# The nanobody interface on the dual OB-containing domain-containing protein

The surface covered by the nanobody is a mixed one: greasy leucine, isoleucine and methionine side chains lie beside an acidic aspartate, and loops and strand edges offer backbone groups for hydrogen bonding. It belongs to the dual OB-containing domain-containing protein from Gammaproteobacteria. Every structure and binding effect described here was computed; none was measured at the bench.

Target: MPSVQIVILAKSVKHGEHCVAGKCISTRRWYRPVSNLAGAELNHNQVMYRNIHGTYSVRPLQKIQMSFLQHAPLIHQPDNYLIDGIMWQQKYKINLDELD

Starting nanobody: QVQLVESGGGLVQAGGSLRLSCAASGYTSSIAFMGWYRQAPGKERELVAGIVYGDNKLYYADSVKGRFTISRDNAKNTVYLQMNSLKPEDTAVYYCAARLYDDISTMYWGQGTQVTVSS

Backbone model:
């Protein structure tokens, strides 16, 4: 059940439905988050991420940590992954050695 | 430390029923997801049923819809899987899984409980 860091490469919104896709920075695999096993797109709340400053919707070229319940491929959409409903995260590590 | 304790597995004849339980303890933040995965020999672990705690959204694998029901007891952080009309293809090790809000990089797993459905 993957949790991966993804660079967002595509985002679109049509009639309140959000399509997001990107690549895992370590494996270079595509991830397209979906809200059900039939490949349904996401609502506004499901494309939000949190960092130390607040909560925002994802934008292209951001590095976003996402968690999933499973790979959920369709014939025409092999990179679908079922979301677990947990808000995504954009973490940057504060290195305590850098604060000295 | 997070612990997930499964119970309720066993041997049952086709058409029969079993009820699995999973109790979660040792978590330091709120549970975001609990669910059941299964793994048959030679196959990948697959989601069977899950509950997303924030909105109580339920997920079921297509192969179990109408036969299995996931539920939870909020007071005890326990989830149940009622498995009815069991088939030999339901034979697998069933794992309880949980994810917490404060660390989405980790899925916590139980040790698994064997379910064997004989014809």
């Amino acid at each position: 059940m993957p949790s991966v860091q993804i660079v967002i490469l595509a985002k679109s919104v049509k009639h309140g439905e959000h399509c997001v896709a990107g690549k895992c920075i370590s494996t270079r695999r595509w991830y397209r988050p979906v809200s059900n096993l039939a490949g349904a797109e996401l609502n506004h709340n499901q494309v939000m991420y949190r960092n130390i400053h607040g909560t925002y919707s994802v934008r292209p070229l951001q590095k976003i940590q996402m968690s999933f319940l499973q790979h959920a491929p369709l014939i025409h959409q092999p990179d679908n992954y079922l979301i677990d409903g947990i808000m995504w995260q954009q973490k940057y590590k504060i290195n305590l050695d850098e604060l000295d | 430390q997070v612990q997930l304790v499964e119970s309720g597995g066993g041997l049952v004849q086709a058409g029969g029923s079993l009820r699995l339980s999973c109790a979660a303890s040792g978590y330091t933040s709120s549970i975001a997801f609990m669910g059941w995965y299964r793994q048959a020999p030679g196959k990948e672990r697959e989601l069977v049923a899950g509950i997303v705690y924030g909105d109580n959204k339920l997920y079921y694998a297509d192969s179990v819809k109408g036969r299995f029901t996931i539920s939870r007891d909020n007071a005890k952080n326990t989830v149940y899987l009622q498995m009815n009309s069991l088939k030999p293809e339901d034979t697998a090790v069933y794992y309880c899984a949980a994810r917490l809000y404060d660390d989405i990089s980790t899925m916590y797993w139980g040790q698994g409980t064997q379910v064997t459905v004989s014809s």

Residues are numbered sequentially along each chain, not by an antibody scheme. In the starting model, the binder's Phe33 (CDR1) lay against the target's Leu69, and Ala32 against Ile86. Val52 (CDR2) met Asp84 and Gly85, while Arg99 (CDR3) formed a salt bridge with Asp84. Ile104 and Ser105, also in CDR3, lay near the target's N-terminal residues. Each mutant below was built from the best design so far and compared with it.

## 1. p.Phe33Val

This CDR1 swap brought no clear predicted gain or loss, and Phe33 was kept. The phenylalanine had packed against the target's Leu69; the valine made only light contact with Leu69, Asp84 and Ile86. Ile104 also lost a backbone hydrogen bond to Ser3. Valine is smaller but still hydrophobic, which may be why the change was tolerated.

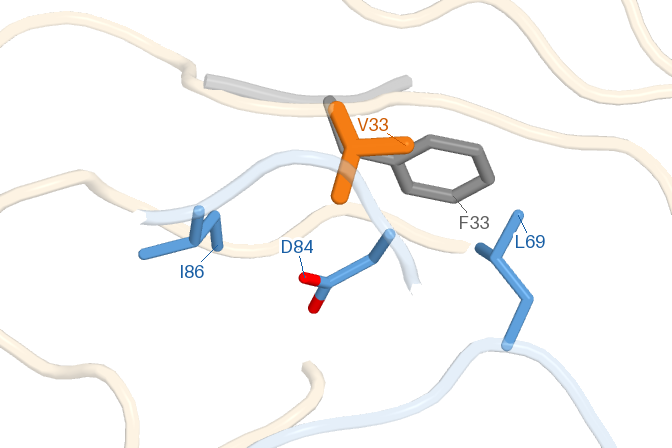
Close-up of p.Phe33Val, with the old side chain gray, the new one orange and the target's Leu69, Asp84 and Ile86 blue. Here and below, any dashes link polar atoms that lie close in one sampled model; some don't hold up in repeat predictions, and the text doesn't count them.

## 2. p.Val52Tyr/Gly54Asn/Tyr101Phe

The triple mutant, with two swaps in CDR2 and one in CDR3, outperformed the starting design in silico, and all three were carried forward. Tyr52 kept Val52's contacts with Asp84 and Gly85, and added packing on Leu69 and Ile83 and a side-chain hydrogen bond to the backbone of Ile83. Asn54 grazed Gly85, where glycine had made no steady contact. Phe101 packed on Ile86, which Tyr101 had only brushed. Tyrosine's large aromatic ring and polar hydroxyl plausibly suited this mixed patch, but the three contributions cannot be separated.

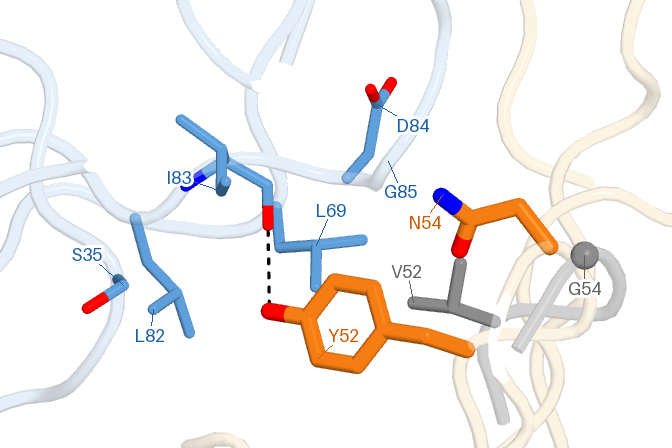
Close-up of p.Val52Tyr and p.Gly54Asn beside the target's Ser35, Leu69, Leu82, Ile83, Asp84 and Gly85.

## 3. p.Ala32His/Tyr52Phe/Leu100Met

For this mutant, predicted binding was far weaker than for the best design so far, so none of its swaps was kept. Ala32 (CDR1) had packed on the target's Ile86, Tyr52 (CDR2) had held Leu69, Ile83, Asp84 and Gly85, and Leu100 (CDR3) had touched Ile86 lightly. The model could not place the mutant reliably, so its new contacts cannot be read. Losing the tyrosine's hydroxyl may have contributed, but nothing here isolates it.

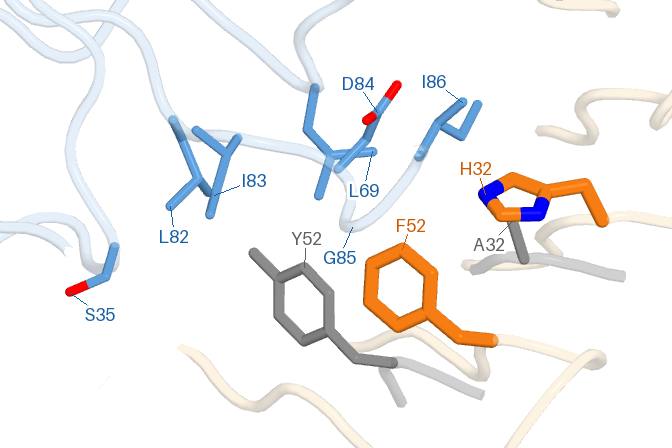
Close-up of p.Tyr52Phe and p.Ala32His with the target's Ser35, Leu69, Leu82, Ile83, Asp84, Gly85 and Ile86.

## 4. p.Ala32Val/Tyr52Ser/Asn54Tyr

Moving the tyrosine from position 52 to 54, with valine at 32, gave an expected weaker binder, and the best design so far stood. Val32 still packed on the target's Ile86. Ser52 kept only a side-chain hydrogen bond, now to the backbone of Asp84, while Tyr54 packed on Gly85 and Ile86. Serine is too small to replace the broad contact of Tyr52, a likely weakness, though the three swaps were tested only together.

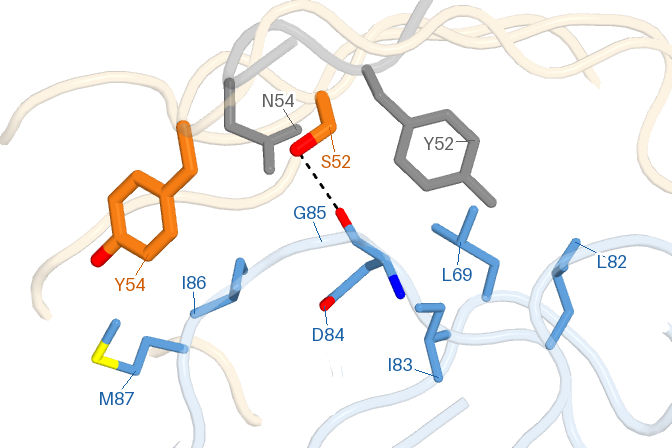
Close-up of p.Tyr52Ser and p.Asn54Tyr near the target's Leu69, Leu82, Ile83, Asp84, Gly85, Ile86 and Met87.

## 5. p.Tyr52Lys

Alone in CDR2, this swap caused a large predicted loss and was dropped. Tyr52's packing on the target's Leu69, Ile83 and Asp84 disappeared, as did its hydrogen bond to the backbone of Ile83; Lys52 packed only on Gly85. The whole pose shifted too. Lysine lacks an aromatic ring, and its positive charge formed no recorded salt bridge with nearby Asp84, so it probably could not repay what was lost.

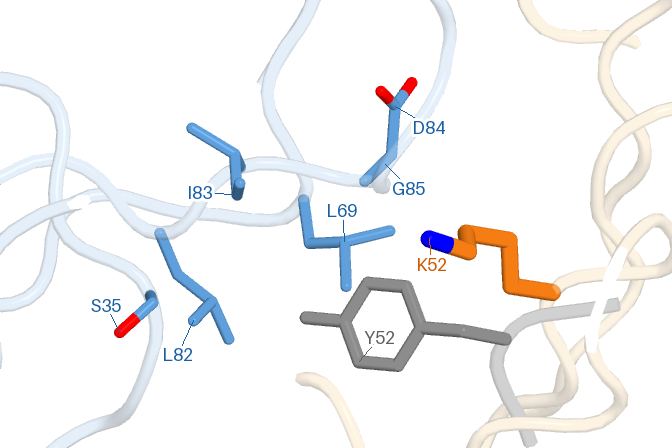
Close-up of p.Tyr52Lys with the target's Ser35, Leu69, Leu82, Ile83, Asp84 and Gly85.

## 6. p.Ser105Thr

The mutant underperformed in silico, leaving Ser105 in place. This CDR3 serine had lightly touched the target's Pro2 and Ser3; threonine touched only Ser3. Neighboring Ile104 gave up its packing on Ser3 but gained contact with Gln65, Met66 and Ser67. Threonine's extra methyl group may have been awkward here, although the contacts do not settle the matter.

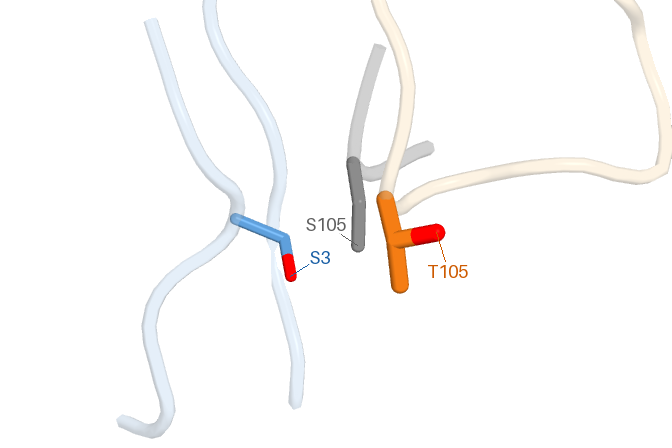
Close-up of p.Ser105Thr beside the target's Ser3.

## 7. p.Ser105Asp

A large predicted gain came with this swap, and Asp105 joined the best design so far. In place of serine's light touches, aspartate packed on the target's Pro2 and made side-chain hydrogen bonds to both the backbone and the side chain of Ser3. Around it, Asn54 now packed on Gly85, while Tyr52 no longer packed on Ile83. The likeliest reason is the carboxylate's ability to hydrogen bond with the polar groups of Ser3.

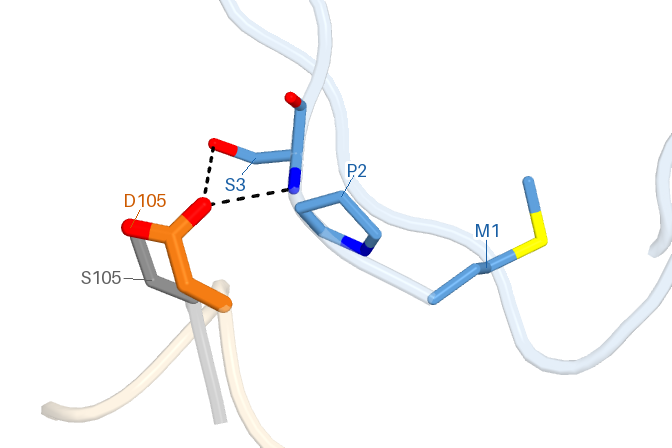
Close-up of p.Ser105Asp with the target's Met1, Pro2 and Ser3.

## 8. p.Lys57Thr

Predicted binding was essentially unchanged, and the best design so far kept Lys57. That CDR2 lysine only skimmed the target's Asn43, and threonine made no steady contact at all. With so little contact to lose, a neutral result is unsurprising.

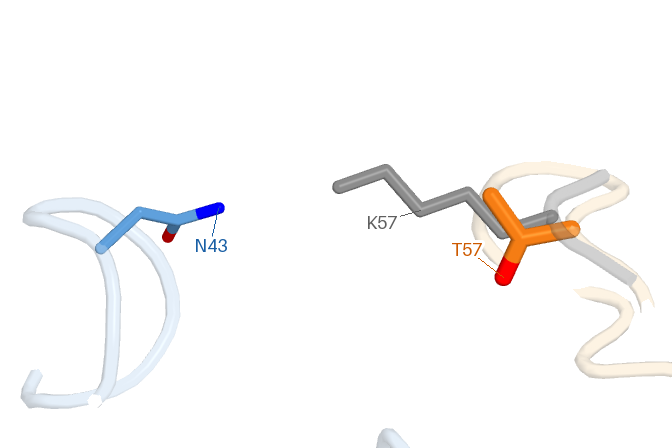
Close-up of p.Lys57Thr near the target's Asn43.

## 9. p.Leu100Phe

The mutant came out level with the best design so far, which retained Leu100. Both side chains at this CDR3 position made only light contact with the target's Ile86. Elsewhere, Tyr59 gained packing on Leu82 and Arg99 a side-chain hydrogen bond to the backbone of Met1, while Arg99 lost packing on Asp84 and Ile104 lost Ser67. The added aromatic bulk apparently found little new surface.

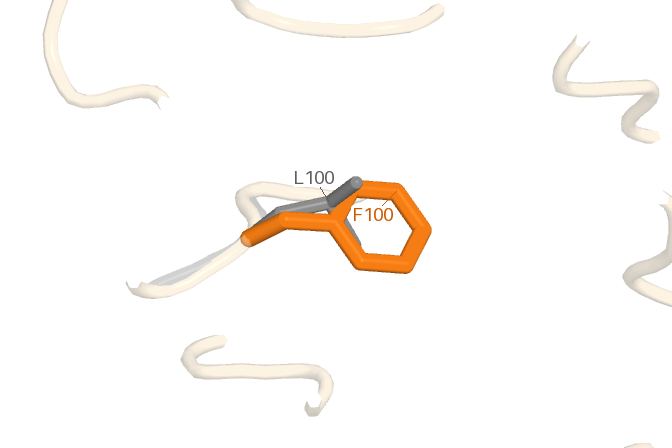
Close-up of p.Leu100Phe, with no target residue close enough to be drawn.

## 10. p.Arg99Ser

This CDR3 mutant is expected to be a much weaker binder, and Arg99 was kept. The arginine had paired its positive charge with the target's Asp84, packed on Asp84 and Ile86, and hydrogen bonded through its side chain to the backbone of Phe68. With serine, the model gave no dependable placement. Serine is short and uncharged, so it cannot form that salt bridge, a probable cause of the loss.

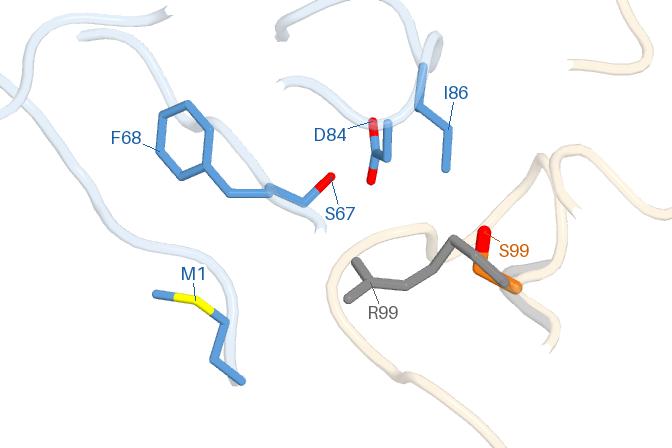
Close-up of p.Arg99Ser, laid onto the earlier design's pose, with the target's Met1, Ser67, Phe68, Asp84 and Ile86.

## 11. p.Tyr52Phe/Arg99Glu/Leu100Pro

The combination produced a large predicted loss, and all three swaps were set aside. Tyr52 and Arg99 had both engaged the target around Asp84, whereas Leu100 had only grazed Ile86. No reliable mutant pose emerged. Glutamate would put a negative charge where arginine had faced the negative Asp84, a likely source of repulsion, but the other two swaps may share responsibility.

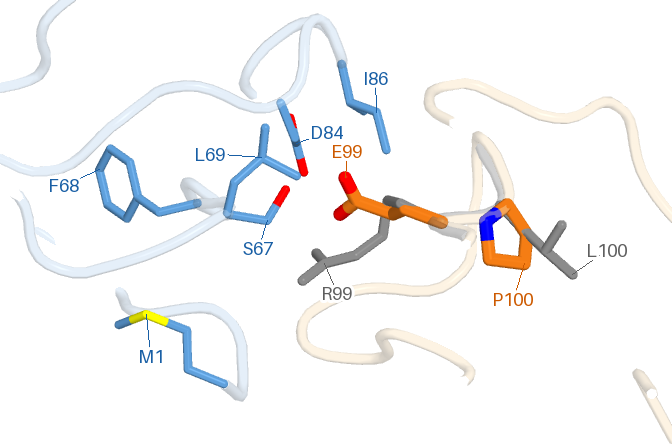
Close-up of p.Arg99Glu and p.Leu100Pro, laid onto the earlier design's pose, with the target's Met1, Ser67, Phe68, Leu69, Asp84 and Ile86.

## 12. p.Phe33Glu

Predicted binding was far weaker with this CDR1 swap, so Phe33 remained. The phenylalanine had packed on the target's Leu69, and the glutamate mutant could not be placed with any certainty. A charged side chain is a poor match for hydrophobic Leu69, which probably explains why glutamate failed where the smaller but greasy valine had been tolerated.

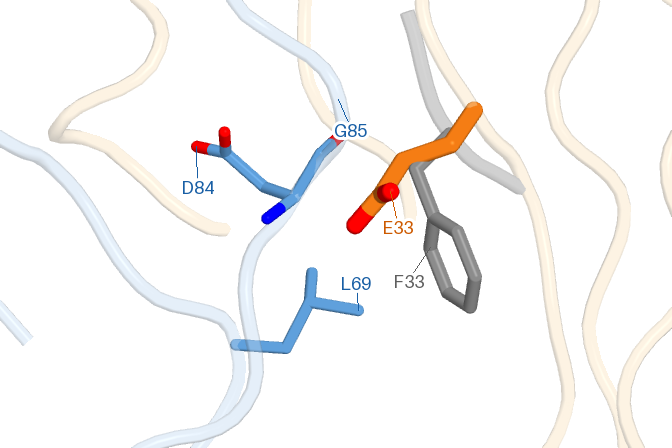
Close-up of p.Phe33Glu, laid onto the earlier design's pose, with the target's Leu69, Asp84 and Gly85.

## 13. p.Phe101Leu

Here the mutant neither outperformed nor underperformed the best design so far, and Phe101 stayed. In CDR3, phenylalanine's packing on the target's Ile86 shrank to a light touch with leucine, and Asn54 lost its packing on Gly85. Leucine remains hydrophobic, which may be enough beside Ile86.

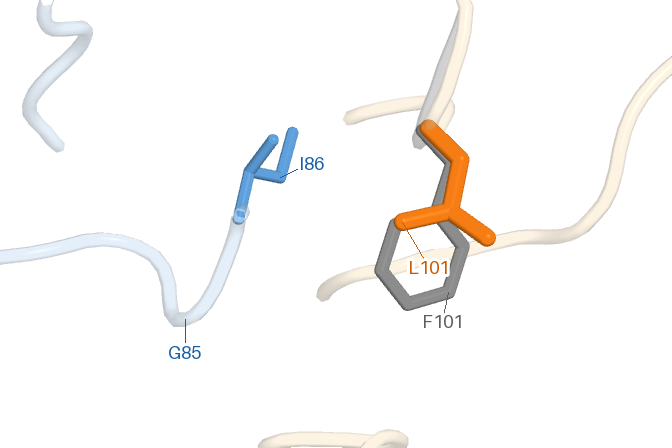
Close-up of p.Phe101Leu beside the target's Gly85 and Ile86.

## 14. p.Phe33Trp

A larger aromatic ring in CDR1 made no clear difference to predicted binding, and the swap was not adopted. Trp33 packed on the target's Leu69 just as Phe33 had. Nearby, Tyr52 regained Ile83, but Leu47 lost its backbone hydrogen bond to Gln70, Asn54 lost packing on Gly85, and Tyr37 exchanged its bond to the backbone of Leu69 for one to Gln70. The unchanged Leu69 contact fits the neutral outcome.

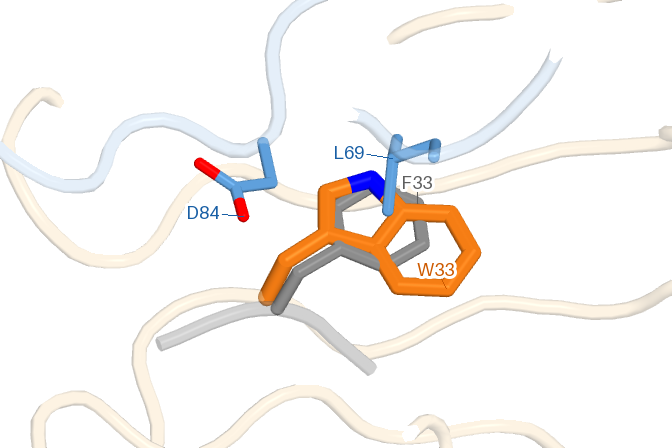
Close-up of p.Phe33Trp with the target's Leu69 and Asp84.

## 15. p.Phe101Val

Predicted binding again held steady, and Phe101 was retained. Valine only brushed the target's Ile86, where phenylalanine had packed, while Arg99 gained a side-chain hydrogen bond to the backbone of Met1. As with leucine, a smaller hydrophobic group seems to be acceptable at this CDR3 position.

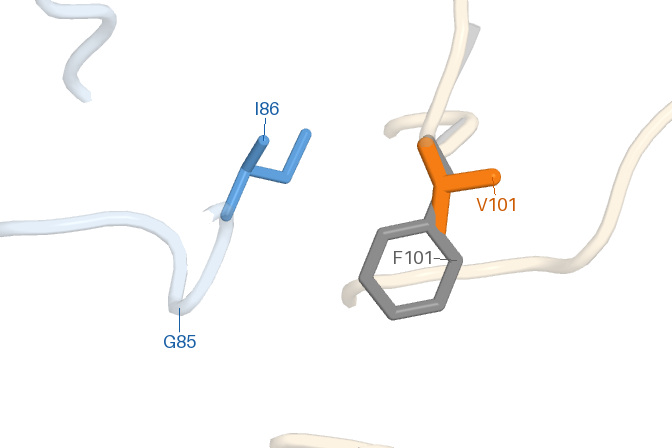
Close-up of p.Phe101Val near the target's Gly85 and Ile86.

## 16. p.Tyr52Ile/Phe101Met/Ile104Glu

The triple mutant is expected to be a weaker binder, and none of its swaps was kept. Ile52 packed only on the target's Asp84, losing Tyr52's other contacts. Met101 merely touched Ile86. Glu104 held Ser3 and Ser67 and gained a salt bridge with Lys91, but gave up Ile104's packing on Ile86. One new charge pair apparently did not offset the combined losses, whose individual weights remain unknown.

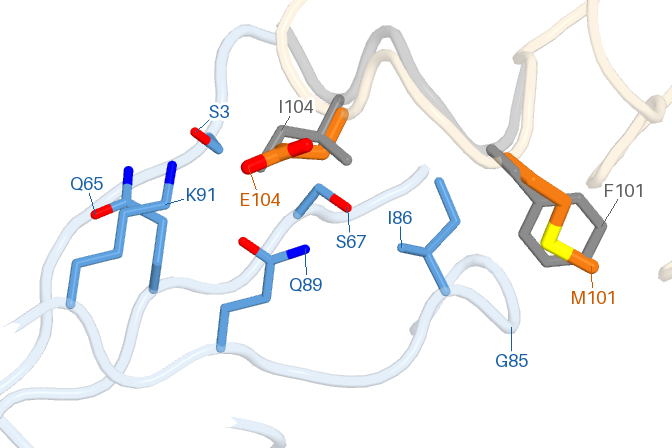
Close-up of p.Ile104Glu and p.Phe101Met with the target's Ser3, Gln65, Ser67, Gly85, Ile86, Gln89 and Lys91.

## 17. p.Asp105Tyr

This CDR3 mutant matched the best design so far in silico, and Asp105 was kept. Tyrosine lost the aspartate's packing on the target's Pro2 and both hydrogen bonds to Ser3, but packed on Gln65 and hydrogen bonded to Lys91. Ala32 and Phe101 stopped packing on Ile86, while Tyr52 regained Ile83 and Tyr59 regained Leu82. The new contacts may roughly balance those lost.

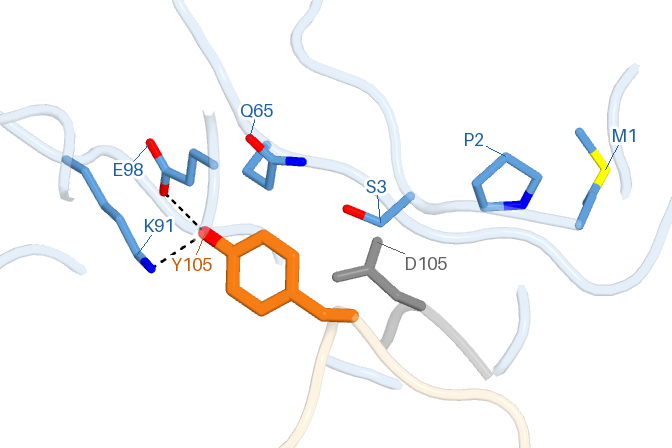
Close-up of p.Asp105Tyr with the target's Met1, Pro2, Ser3, Gln65, Lys91 and Glu98.

## 18. p.Arg99Lys

Exchanging one positive CDR3 side chain for another gave a predicted gain, and Lys99 entered the best design so far. Lysine preserved the salt bridge with the target's Asp84 and packed on Leu69, but lost arginine's hydrogen bond to the backbone of Phe68 and its packing on Ile86. Tyr37 and Leu47 also lost hydrogen bonds to Leu69 and Gln70. Keeping the positive charge plausibly explains why the swap was tolerated; the contacts do not explain why it was better.

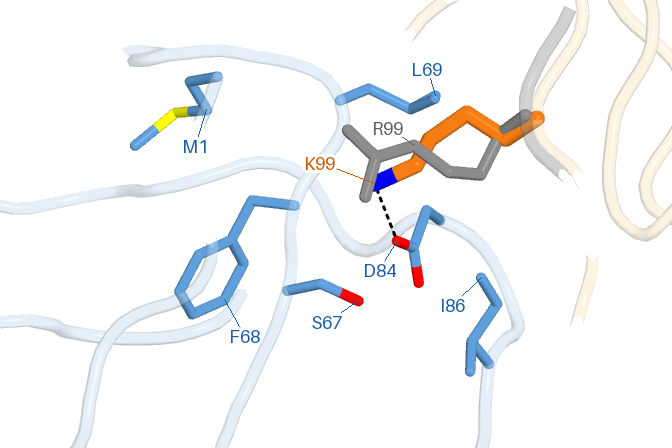
Close-up of p.Arg99Lys with the target's Met1, Ser67, Phe68, Leu69, Asp84 and Ile86.

## 19. p.Ile104His

Predicted binding was weaker with histidine in CDR3, so Ile104 was retained. Isoleucine had packed on the target's Ser3 and Ile86; histidine kept Ile86 and reached Gln89, but lost Ser3. Histidine is more polar than isoleucine, perhaps a poorer match for this partly greasy site.

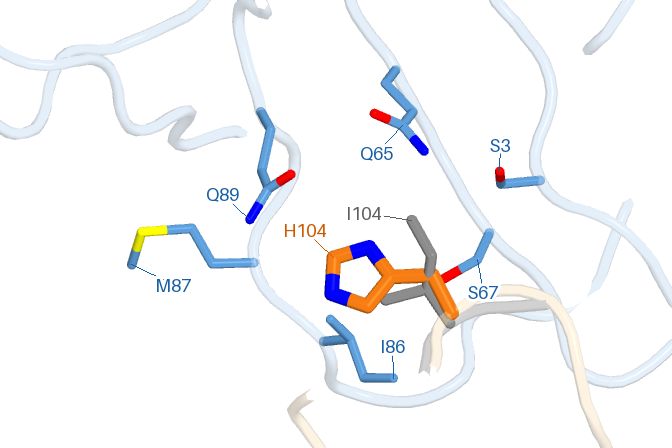
Close-up of p.Ile104His with the target's Ser3, Gln65, Ser67, Ile86, Met87 and Gln89.

## The final design and what the target wants

The overall best design carried p.Val52Tyr/Gly54Asn/Tyr101Phe, p.Ser105Asp and p.Arg99Lys, and its predicted binding was far stronger than that of the starting nanobody.

Final nanobody: QVQLVESGGGLVQAGGSLRLSCAASGYTSSIAFMGWYRQAPGKERELVAGIYYNDNKLYYADSVKGRFTISRDNAKNTVYLQMNSLKPEDTAVYYCAAKLFDDIDTMYWGQGTQVTVSS

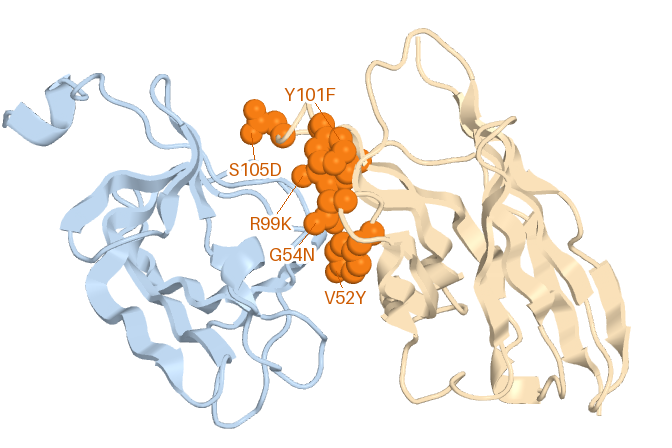
The whole final complex, with the target pale blue, the binder pale orange and the side chains that differ from the start shown as orange spheres.

The predictions favor a binder that matches greasy side chains to the target's Leu69 and Ile86 and places polar or charged groups at Asp84 and Ser3. Position 33 wants a hydrophobic side chain: phenylalanine, valine and tryptophan scored alike, while glutamate was heavily penalized. Position 52 favors tyrosine. Lysine alone was much worse there, whereas phenylalanine, serine and isoleucine failed only in combinations and so remain less certain. Position 99 favors a positive charge opposite Asp84, with lysine ahead of arginine and serine far behind; glutamate also looks unwise, though it was tried only alongside other swaps.

At position 105, aspartate was much better than serine, and threonine was worse than serine. Tyrosine equaled aspartate through different contacts, so the bonds to Ser3 are useful but perhaps not the only solution. Position 104 favors isoleucine over histidine, with glutamate doubtful because it was tested in a group. Position 101 accepts phenylalanine, leucine or valine, and positions 57 and 100 tolerated the single swaps tried, making them weaker levers. Above all, the predictions advise against placing a negative charge beside Leu69, removing the positive charge facing Asp84, or giving up the tyrosine at position 52 for lysine.